# Notes on a nanobody binder for an Hpt domain-containing protein

The target is an Hpt domain-containing protein from Limnobacter.

Target sequence: MLYDPTEALTRIDNDLELLKMLIGVYLNERETYAHRLTKAYSAADWVELGNAAHNVKGASATIGLEMVREIAETLEKTCRTAPNVPSDKDIQSFQFLYEKLMDRLKQCESAMNQWLSGH

Starting nanobody, numbered sequentially along the chain: EVQLQASGGGLVQPGGSLRLSCAASGIDVSSNIMSWYRQAPGKQREVVATIAPNGSVSYQDSVEGRFTISRDMAKNTVYLQMNSLKPEDTAVYFCNALDADGGFGRYWGQGTQVTVSS

Modelled complex:
Amino acid sequence: MLYDPTEALTRIDNDLELLKMLIGVYLNERETYAHRLTKAYSAADWVELGNAAHNVKGASATIGLEMVREIAETLEKTCRTAPNVPSDKDIQSFQFLYEKLMDRLKQCESAMNQWLSGH
Amino acid sequence: EVQLQASGGGLVQPGGSLRLSCAASGIDVSSNIMSWYRQAPGKQREVVATIAPNGSVSYQDSVEGRFTISRDMAKNTVYLQMNSLKPEDTAVYFCNALDADGGFGRYWGQGTQVTVSS
Repeated sequence: MLYDPTEALTRIDNDLELLKMLIGVYLNERETYAHRLTKAYSAADWVELGNAAHNVKGASATIGLEMVREIAETLEKTCRTAPNVPSDKDIQSFQFLYEKLMDRLKQCESAMNQWLSGH
Repeated sequence: EVQLQASGGGLVQPGGSLRLSCAASGIDVSSNIMSWYRQAPGKQREVVATIAPNGSVSYQDSVEGRFTISRDMAKNTVYLQMNSLKPEDTAVYFCNALDADGGFGRYWGQGTQVTVSS
């Protein structure tokens, strides 16, 4: 999975040093993102799971981390469009997307560190 | 309309301190990535400190340990406490906001002059 922040850099006037600071902040907070997601999922708190996914979506979008942003957006939307009492099929979708998002959060560290080492 | 009003600059001797303020309206400092930039004569503008919505901070190497970025969410204001000031810190300082929700809004304040000379 490749990290390419070219579009994110364009949005911040190619301010490379700001992007490096923001990547550092993201890497330091990655475990916090994961813990919030896990807490919501384990409690079957689907509203909070959607809120946690929204937070990850925003943070990921800012640094152009598409591999995480796209899954976080899908989980957010899935949680928010589900009925107040979700079906078994809805819950299976939450689980699949939650697990995929957690996996992408693990994978993104090496991709971002590789990008940092080359810049 | 988004407005960022930076203030608190001035003339100070080396080793001195200043506190810059950036009062925001039209945005919430807790929902934006807030940064301080500086631009010295003849140089490009550079980021010196940033604070993310979750409160995490980052600093340019040359100011780390001397500068502290903070915010007061009740006043919707961001601060830069500058200690142990050096002549090299002489610059116009700017406040910047970046939309943290991927909305791509980026906003600049007017600069405030900081001059460090003996």

The structures and the effects on binding described here are all computed predictions, not laboratory measurements.

1. The first variant carries a single mutation in CDR2, Ser56 to Gly. In the parent sequence, here the starting nanobody, Ser56 lies against the target's Val25 and Glu29 and hydrogen-bonds to Glu29. Compared with the parent sequence, Ser56 to Gly is predicted to enhance affinity for the target, and it is carried forward. Gly56 only grazes Val25, so the gain comes despite a lost hydrogen bond, and the contacts do not explain it.

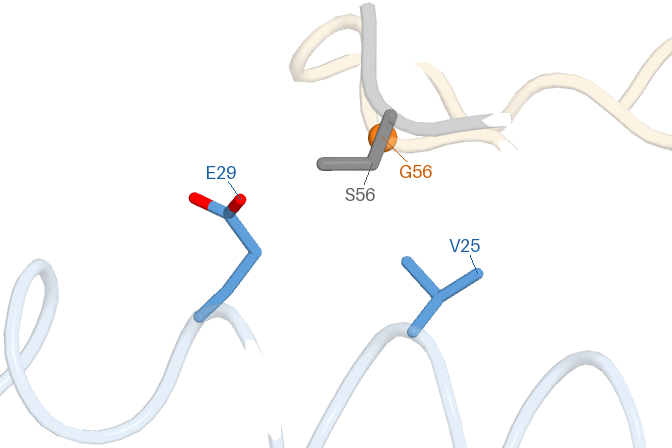
Close-up of Ser56 to Gly near the target's Val25 and Glu29, with the old side chain in gray, the new one in orange and the target's residues in blue. These views use one predicted model apiece and draw its polar contacts as dashes; a bond that most other predictions lack is treated as absent in the text.

2. Three mutations come together: Thr50 to Trp and Asn54 to Arg in CDR2, and Arg106 to Tyr in CDR3. In the parent sequence Thr50 sits against Met21 and Asn54 against Glu29. Arg106 forms salt bridges with Asp13 and Asp15, rests on Ile12 and hydrogen-bonds to that residue's backbone. The binder with all three mutations is predicted to underperform the parent sequence by a wide margin, so the parent stays. The model cannot place this variant reliably, which leaves no new contacts to read. One likely factor is that neutral Tyr cannot replace the charge pairing of Arg106, but the three effects are not separated.

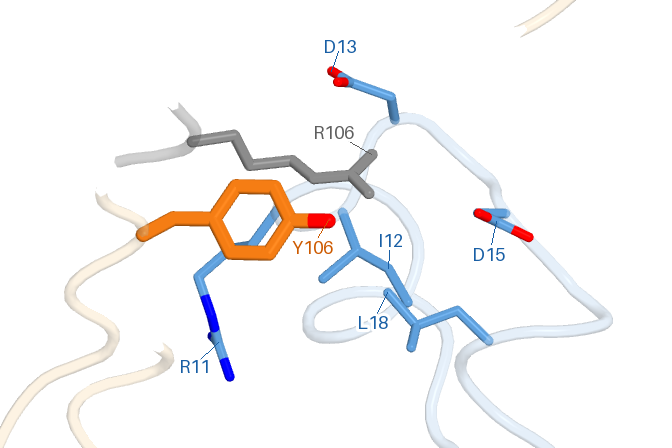
Close-up of Arg106 to Tyr, with the target's Arg11, Ile12, Asp13, Asp15 and Leu18.

3. Here Phe104 in CDR3 becomes Tyr. Phe104 lies against the target's Arg11, Ala61 and Thr62. Entry: Phe104 to Tyr, binder against the target, with essentially no change from the parent sequence predicted. The mutation is not carried forward. Tyr104 keeps its contact with Arg11 but not those with Ala61 and Thr62. Both side chains are aromatic and similar in size, which probably accounts for the small effect.

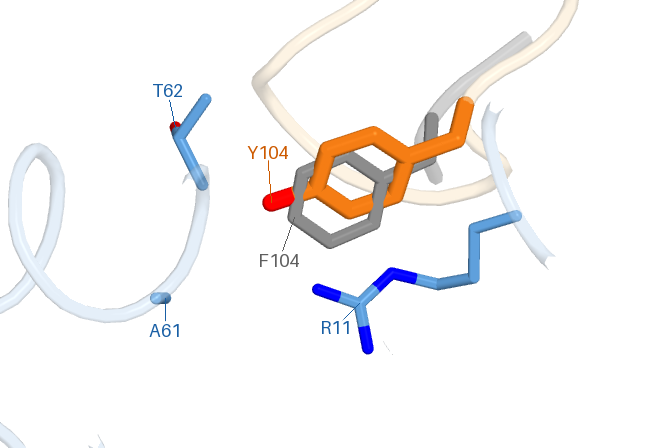
Close-up of Phe104 to Tyr beside the target's Arg11, Ala61 and Thr62.

4. This variant combines Gly56 to Phe, Phe104 to Tyr and Arg106 to Trp. Gly56 grazes Val25, Phe104 covers Arg11, Ala61 and Thr62, and Arg106 holds the two aspartates and Ile12. Introduced into this binder, the trio is predicted to be a severe setback for binding, and the parent sequence stands. Phe56 reaches Val25 and Asn28, while Tyr104 stays on Arg11 and Ala61. Trp106 sits on Ile12 and Leu18 but has no contact with Asp13 or Asp15. Elsewhere, Leu98 gains Thr62 as Ile33 loses it. The missing positive charge at 106 is a plausible cause, though not an isolated one.

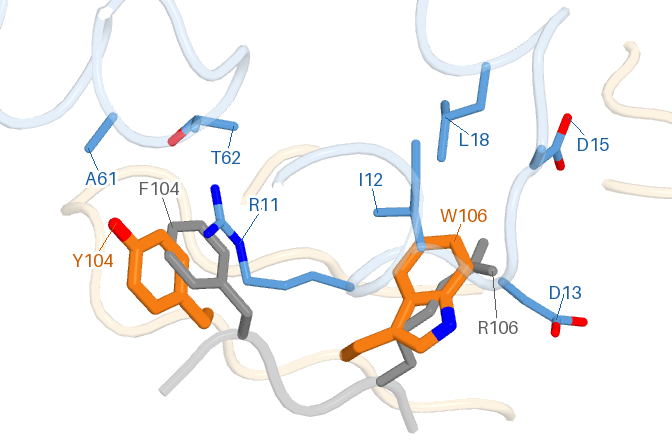
Close-up of Arg106 to Trp and Phe104 to Tyr, with the target's Arg11, Ile12, Asp13, Asp15, Leu18, Ala61 and Thr62.

5. The next three mutations are Asn54 to His, Ser58 to Asp and Phe104 to Thr. Asn54 lies against Glu29, Ser58 against Met21, and Phe104 against Arg11, Ala61 and Thr62. Within the binder, the combined change is predicted to decrease affinity for the target, and it is not kept. His54 leaves Glu29 and hydrogen-bonds to the target's Asn55 instead. Asp58 still rests on Met21, and Thr104 only skims Arg11. The small, non-aromatic Thr probably covers too little surface, but the other two changes may contribute.

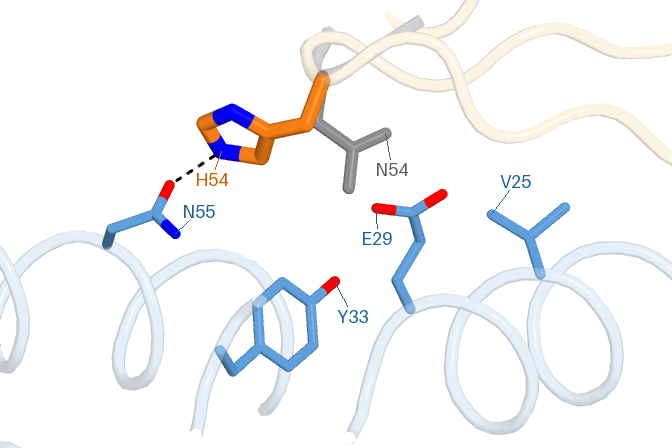
Close-up of Asn54 to His, with the target's Val25, Glu29, Tyr33 and Asn55.

6. Gly56 to Asn, Phe104 to Tyr and Arg106 to Tyr are made together. The old residues are those already met: Gly56 grazing Val25, Phe104 on Arg11, Ala61 and Thr62, and Arg106 paired with the aspartates. Versus the parent sequence, this variant is probably much the weaker binder, by prediction, and the parent is retained. Asn56 gains a hydrogen bond to Glu29, and the backbone of Gly102 gains one to Thr62. Tyr104 remains on Arg11, while Ile33 loses Thr62. Tyr106 still hydrogen-bonds to the backbone of Ile12 and touches Asp13, but the salt bridges are gone. That lost charge pairing may outweigh the new hydrogen bonds.

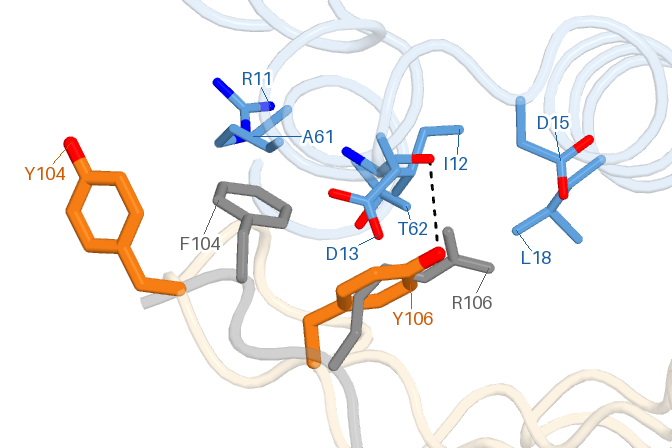
Close-up of Arg106 to Tyr and Phe104 to Tyr, with the target's Arg11, Ile12, Asp13, Asp15, Leu18, Ala61 and Thr62.

7. A lone CDR2 mutation follows, Val57 to Thr. Val57 makes only slight contact with the target's Val25. Compared with the parent sequence, Val57 to Thr is predicted to preserve affinity for the target, more or less, and the parent is unchanged. Thr57 makes the same slight contact. A position with so little contact probably has little influence when the replacement is similar in size.

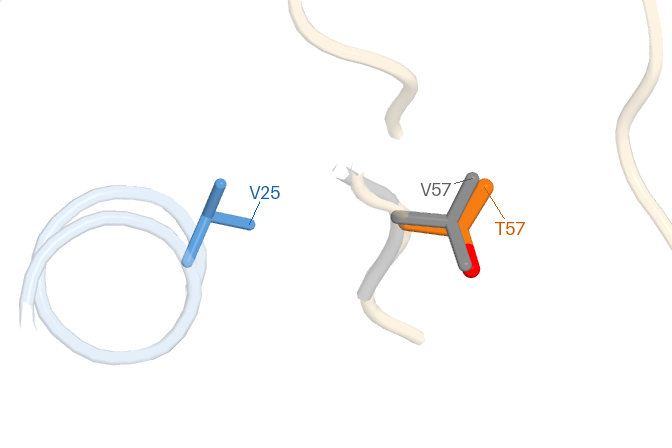
Close-up of Val57 to Thr near the target's Val25.

8. Tyr59, at the end of CDR2, becomes Lys. Tyr59 lightly brushes the target's Met21. The binder with Tyr59 to Lys roughly matches the parent sequence in the prediction, and the mutation is not carried forward. Lys59 also brushes Met21. The swap replaces an aromatic ring with a positive charge, yet at this thin contact neither feature seems to matter much.

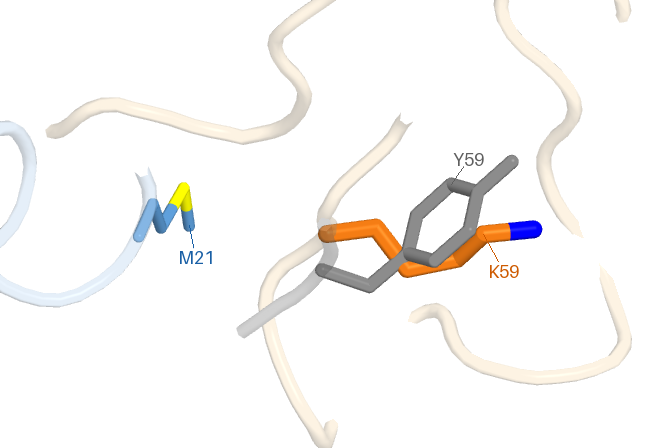
Close-up of Tyr59 to Lys beside the target's Met21.

9. Arg106 to Asn is tested alone. Arg106 bridges to Asp13 and Asp15, lies on Ile12 and hydrogen-bonds to its backbone. Entry: Arg106 to Asn, binder against the target, with a large regression from the parent sequence predicted. The parent keeps its Arg. Asn106 merely skims Arg11 and Asp13. Asn is polar but shorter and uncharged, so the likely reason is the loss of the salt bridges along with the contacts to Ile12. With no other mutation present, the predicted loss belongs to this position.

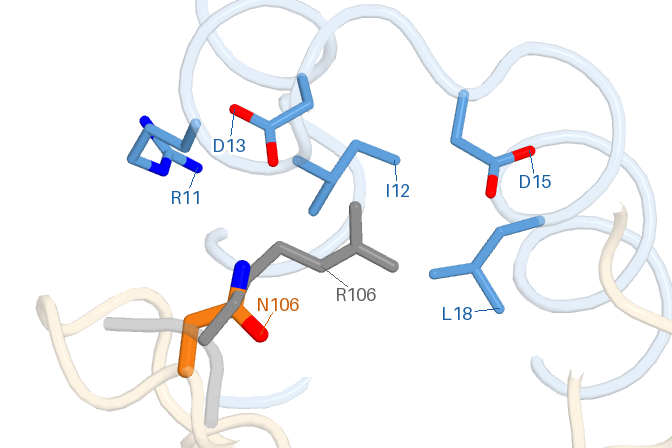
Close-up of Arg106 to Asn, with the target's Arg11, Ile12, Asp13, Asp15 and Leu18.

10. Ile33 in CDR1 becomes Gly, Gly56 returns to Ser, and Phe104 becomes Ile. Ile33 rests on the target's Leu22 and Thr62, Gly56 grazes Val25, and Phe104 covers Arg11, Ala61 and Thr62. Introduced into this binder, the three mutations are predicted to be a major setback for binding, and they are dropped. The modelled placement is too uncertain to assign new contacts. Removing the hydrophobic side chain of Ile33 and the aromatic ring of Phe104 could both hurt, but their shares cannot be separated.

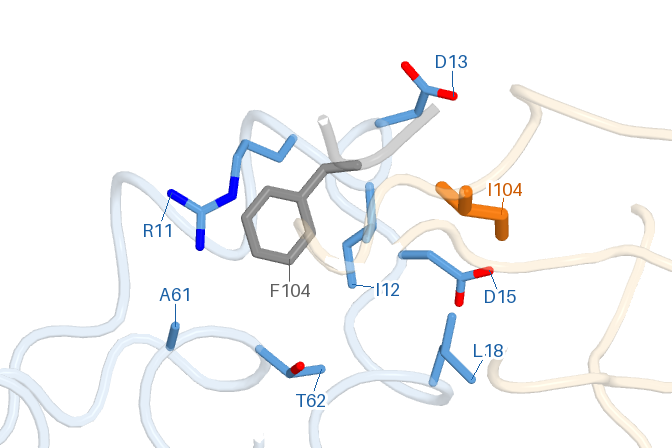
Close-up of Phe104 to Ile, the variant laid onto the earlier design's pose, with the target's Arg11, Ile12, Asp13, Asp15, Leu18, Ala61 and Thr62.

11. Val57 to Trp, Phe104 to Asp and Arg106 to Thr are combined. Val57 has its slight contact with Val25, while Phe104 and Arg106 make the broad CDR3 contacts described above. Within the binder, this set of changes is predicted to decrease affinity for the target greatly, and the parent sequence stays. Trp57 still only grazes Val25, and neither Asp104 nor Thr106 holds a steady contact. The variant has lost both an aromatic ring and a positive charge, which together probably explain much of the drop.

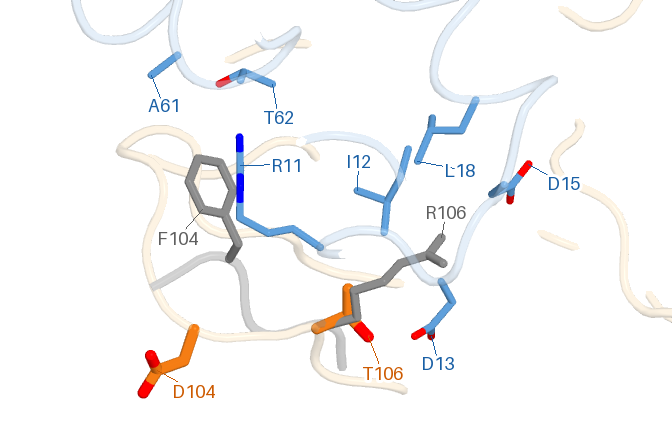
Close-up of Arg106 to Thr and Phe104 to Asp, with the target's Arg11, Ile12, Asp13, Asp15, Leu18, Ala61 and Thr62.

12. Two CDR3 mutations are paired, Ala100 to Thr and Phe104 to Trp. Ala100 touches the target's Thr62 lightly, and Phe104 lies on Arg11, Ala61 and Thr62. Versus the parent sequence, this variant is probably the stronger binder, by prediction, and both mutations are carried forward. The listed contacts hardly change: Thr100 still touches Thr62 lightly, and Trp104 covers the same three residues. The larger aromatic ring may help, but the contacts do not show which mutation matters.

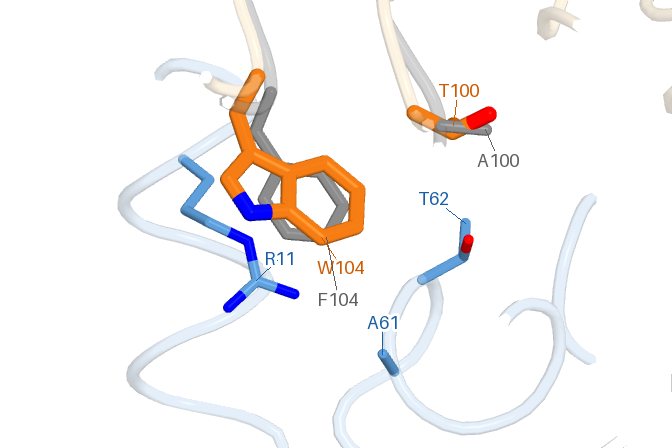
Close-up of Phe104 to Trp and Ala100 to Thr, with the target's Arg11, Ala61 and Thr62.

13. In the new parent sequence, Trp104 becomes Tyr. Trp104 rests on Arg11, Ala61 and Thr62. Compared with the parent sequence, Trp104 to Tyr is predicted to preserve affinity for the target, with little difference either way, and Trp104 stays for now. Tyr104 keeps Arg11 and Thr62 but not Ala61, and Thr50 loses a contact with Leu18. The shared aromatic character probably matters more here than the extra size of Trp.

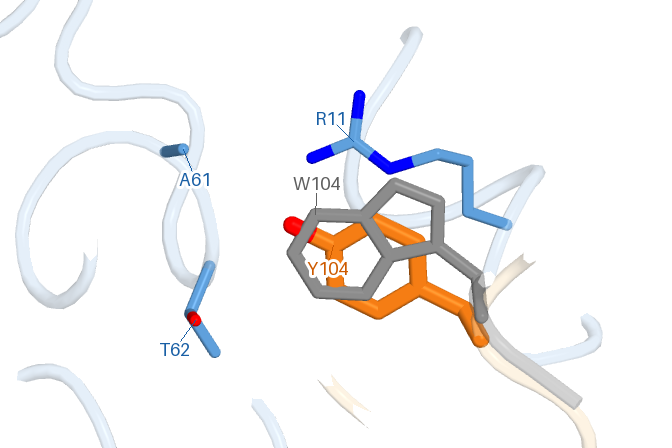
Close-up of Trp104 to Tyr beside the target's Arg11, Ala61 and Thr62.

14. Gly56 to Ala, Thr100 to Val and Trp104 to Phe are introduced together. Gly56 grazes Val25, Thr100 lightly touches Thr62, and Trp104 spans Arg11, Ala61 and Thr62. The binder with these three mutations is predicted to underperform the parent sequence, which is retained. Yet Ala56 now rests on Glu29, Val100 sits more firmly on Thr62, Phe104 keeps all three contacts, and Asn54 gains a hydrogen bond to Glu29. Only Thr50's contact with Leu18 disappears. The contacts do not explain the loss.

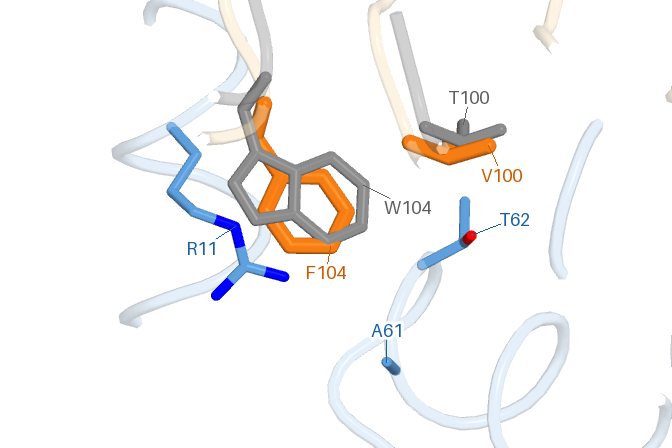
Close-up of Trp104 to Phe and Thr100 to Val, with the target's Arg11, Ala61 and Thr62.

15. Ala52 to Val and Ser58 to Gly in CDR2 join Trp104 to Tyr in CDR3. Ala52 grazes Val25, Ser58 lies on Met21, and Trp104 covers Arg11, Ala61 and Thr62. Entry: all three mutations, binder against the target, with an improvement on the parent sequence predicted. All are carried forward. Val52 now sits firmly against Val25, Gly58 touches Met21 and Val25 only lightly, and Tyr104 holds Arg11 and Thr62. Asn54 gains a hydrogen bond to Glu29, and Arg106 gains packing against Asp15. The larger hydrophobic side chain at 52 is a reasonable contributor, but no variant isolates it.

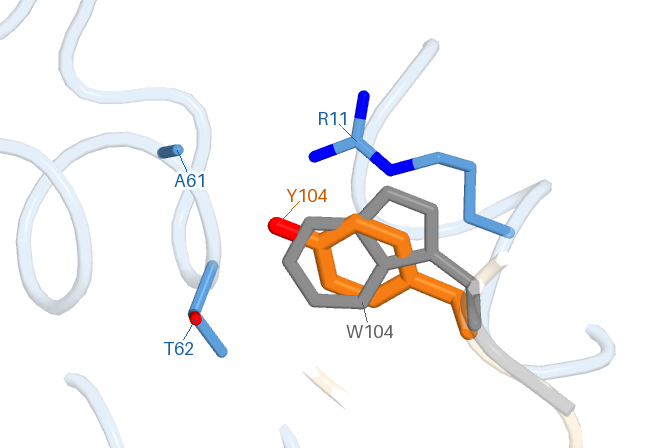
Close-up of Trp104 to Tyr beside the target's Arg11, Ala61 and Thr62.

16. The mutations here are Asn54 to Ser, Asp101 to Ala and Tyr104 to Phe. Asn54 hydrogen-bonds to Glu29, Asp101 has no steady contact with the target, and Tyr104 rests on Arg11 and Thr62. Introduced into this binder, the set is predicted to be a nearly neutral change for binding, and the parent sequence is kept. Ser54 retains the hydrogen bond to Glu29, the backbone of Gly56 adds another, and Phe104 keeps both of its contacts. Each replacement preserves the main interaction at its position, which fits the small effect.

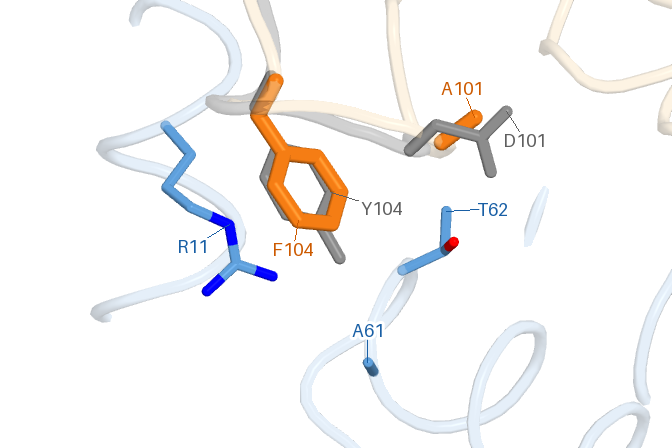
Close-up of Tyr104 to Phe and Asp101 to Ala, with the target's Arg11, Ala61 and Thr62.

17. Val57 to Thr is tried again, now in the newer parent sequence, where Val57 still only grazes Val25. Within the binder, the change is not predicted to alter affinity for the target appreciably, and it is not carried forward. Thr57 makes the same faint contact, so the position probably remains peripheral even with Val52 nearby in the sequence.

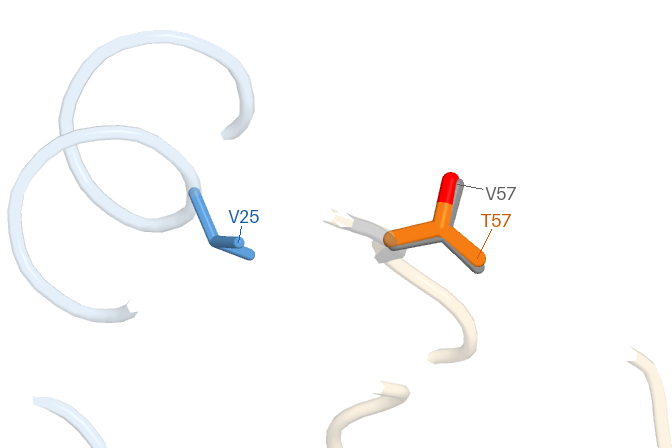
Close-up of Val57 to Thr near the target's Val25.

18. Two CDR2 mutations are paired, Thr50 to Phe and Asn54 to Arg. Thr50 lies on Met21, and Asn54 hydrogen-bonds to Glu29. Versus the parent sequence, this variant is probably much the weaker binder, by prediction, and the parent stands. Phe50 actually gains hydrophobic contacts, reaching Leu18, Met21, Leu22 and Val25. Arg54, however, moves to Tyr33 and Asn55 and lies close to the target's Arg36, where like charges should repel. Val47 also loses Met21, and Arg106 loses its packing on Asp15. The repulsion is a plausible factor, but Phe50 may share the blame.

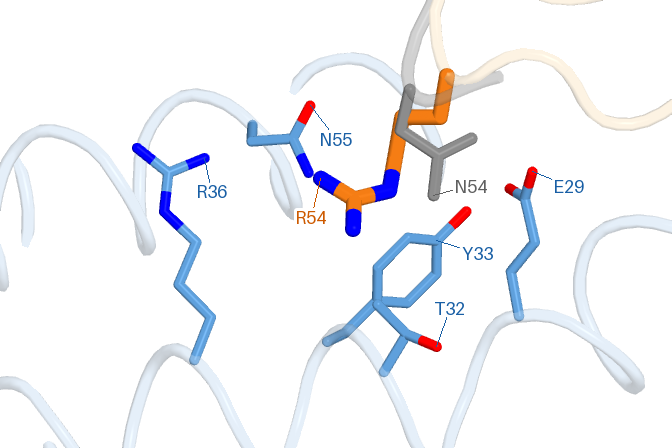
Close-up of Asn54 to Arg, with the target's Glu29, Thr32, Tyr33, Arg36 and Asn55.

19. The last variant has Asn54 to Ser alone. Asn54 hydrogen-bonds to Glu29. Compared with the parent sequence, Asn54 to Ser is predicted to preserve affinity for the target to within a small margin, and it is not adopted. Ser54 keeps the hydrogen bond to Glu29, and the backbone of Gly56 gains one as well. A small polar side chain seems sufficient here.

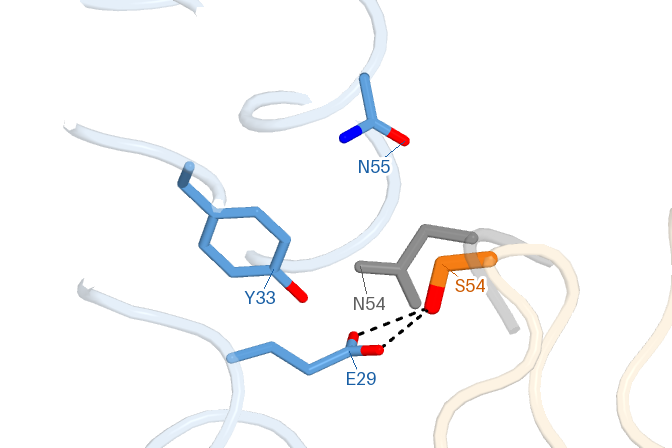
Close-up of Asn54 to Ser, with the target's Glu29, Tyr33 and Asn55.

The overall best is the variant from paragraph 15. It differs from the starting nanobody by Ala52 to Val, Ser56 to Gly, Ser58 to Gly, Ala100 to Thr and Phe104 to Tyr, and is predicted to bind far better than that start.

Final sequence: EVQLQASGGGLVQPGGSLRLSCAASGIDVSSNIMSWYRQAPGKQREVVATIVPNGGVGYQDSVEGRFTISRDMAKNTVYLQMNSLKPEDTAVYFCNALDTDGGYGRYWGQGTQVTVSS

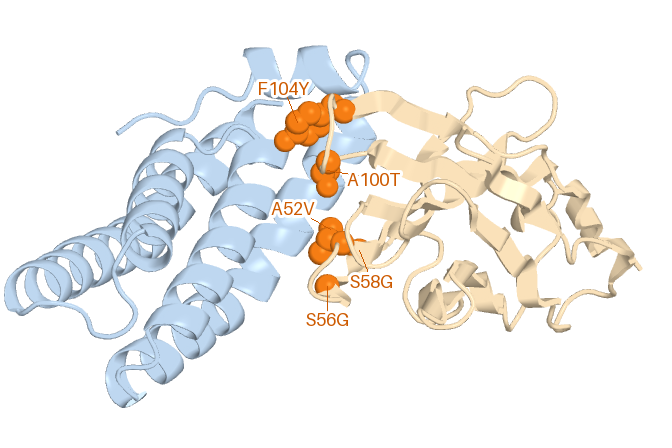
The whole final complex, with the target in pale blue, the binder in pale orange and the side chains that differ from the start as orange spheres.

What does this target want from a binder? The predictions most clearly favor a long, positively charged side chain at 106, where Arg meets Asp13, Asp15 and Ile12. Asn alone is predicted to cost a great deal, and Tyr, Trp and Thr appear only in variants that fall far behind. Position 104 favors an aromatic ring against Arg11 and Thr62. Phe, Tyr and Trp are close to interchangeable in the single swaps tested, while Thr, Ile and Asp occur only in losing combinations.

In CDR2, position 54 favors a small polar residue that hydrogen-bonds to Glu29. Asn and Ser serve about equally, whereas Arg, which can come near Arg36, is best avoided, though it was never tested alone. Gly at 56 is favored over Ser in the starting sequence, for reasons the contacts do not show. Val at 52, against Val25, and Gly at 58 arrive together in a winning variant, as does Thr at 100 with Trp104, so their separate merits remain open.

The hydrophobic patch of Leu18, Met21 and Leu22 is met by Val47, Thr50 and Ile33. Keeping Thr50 and Ile33 is the cautious choice, since their replacements appear only in losing combinations. Positions 57 and 59 sit at the edge and tolerate the single changes tried. The broader lesson is that adding contacts is not enough: the predictions favor keeping the charge pairing at 106 and the aromatic ring at 104 before adjusting anything else.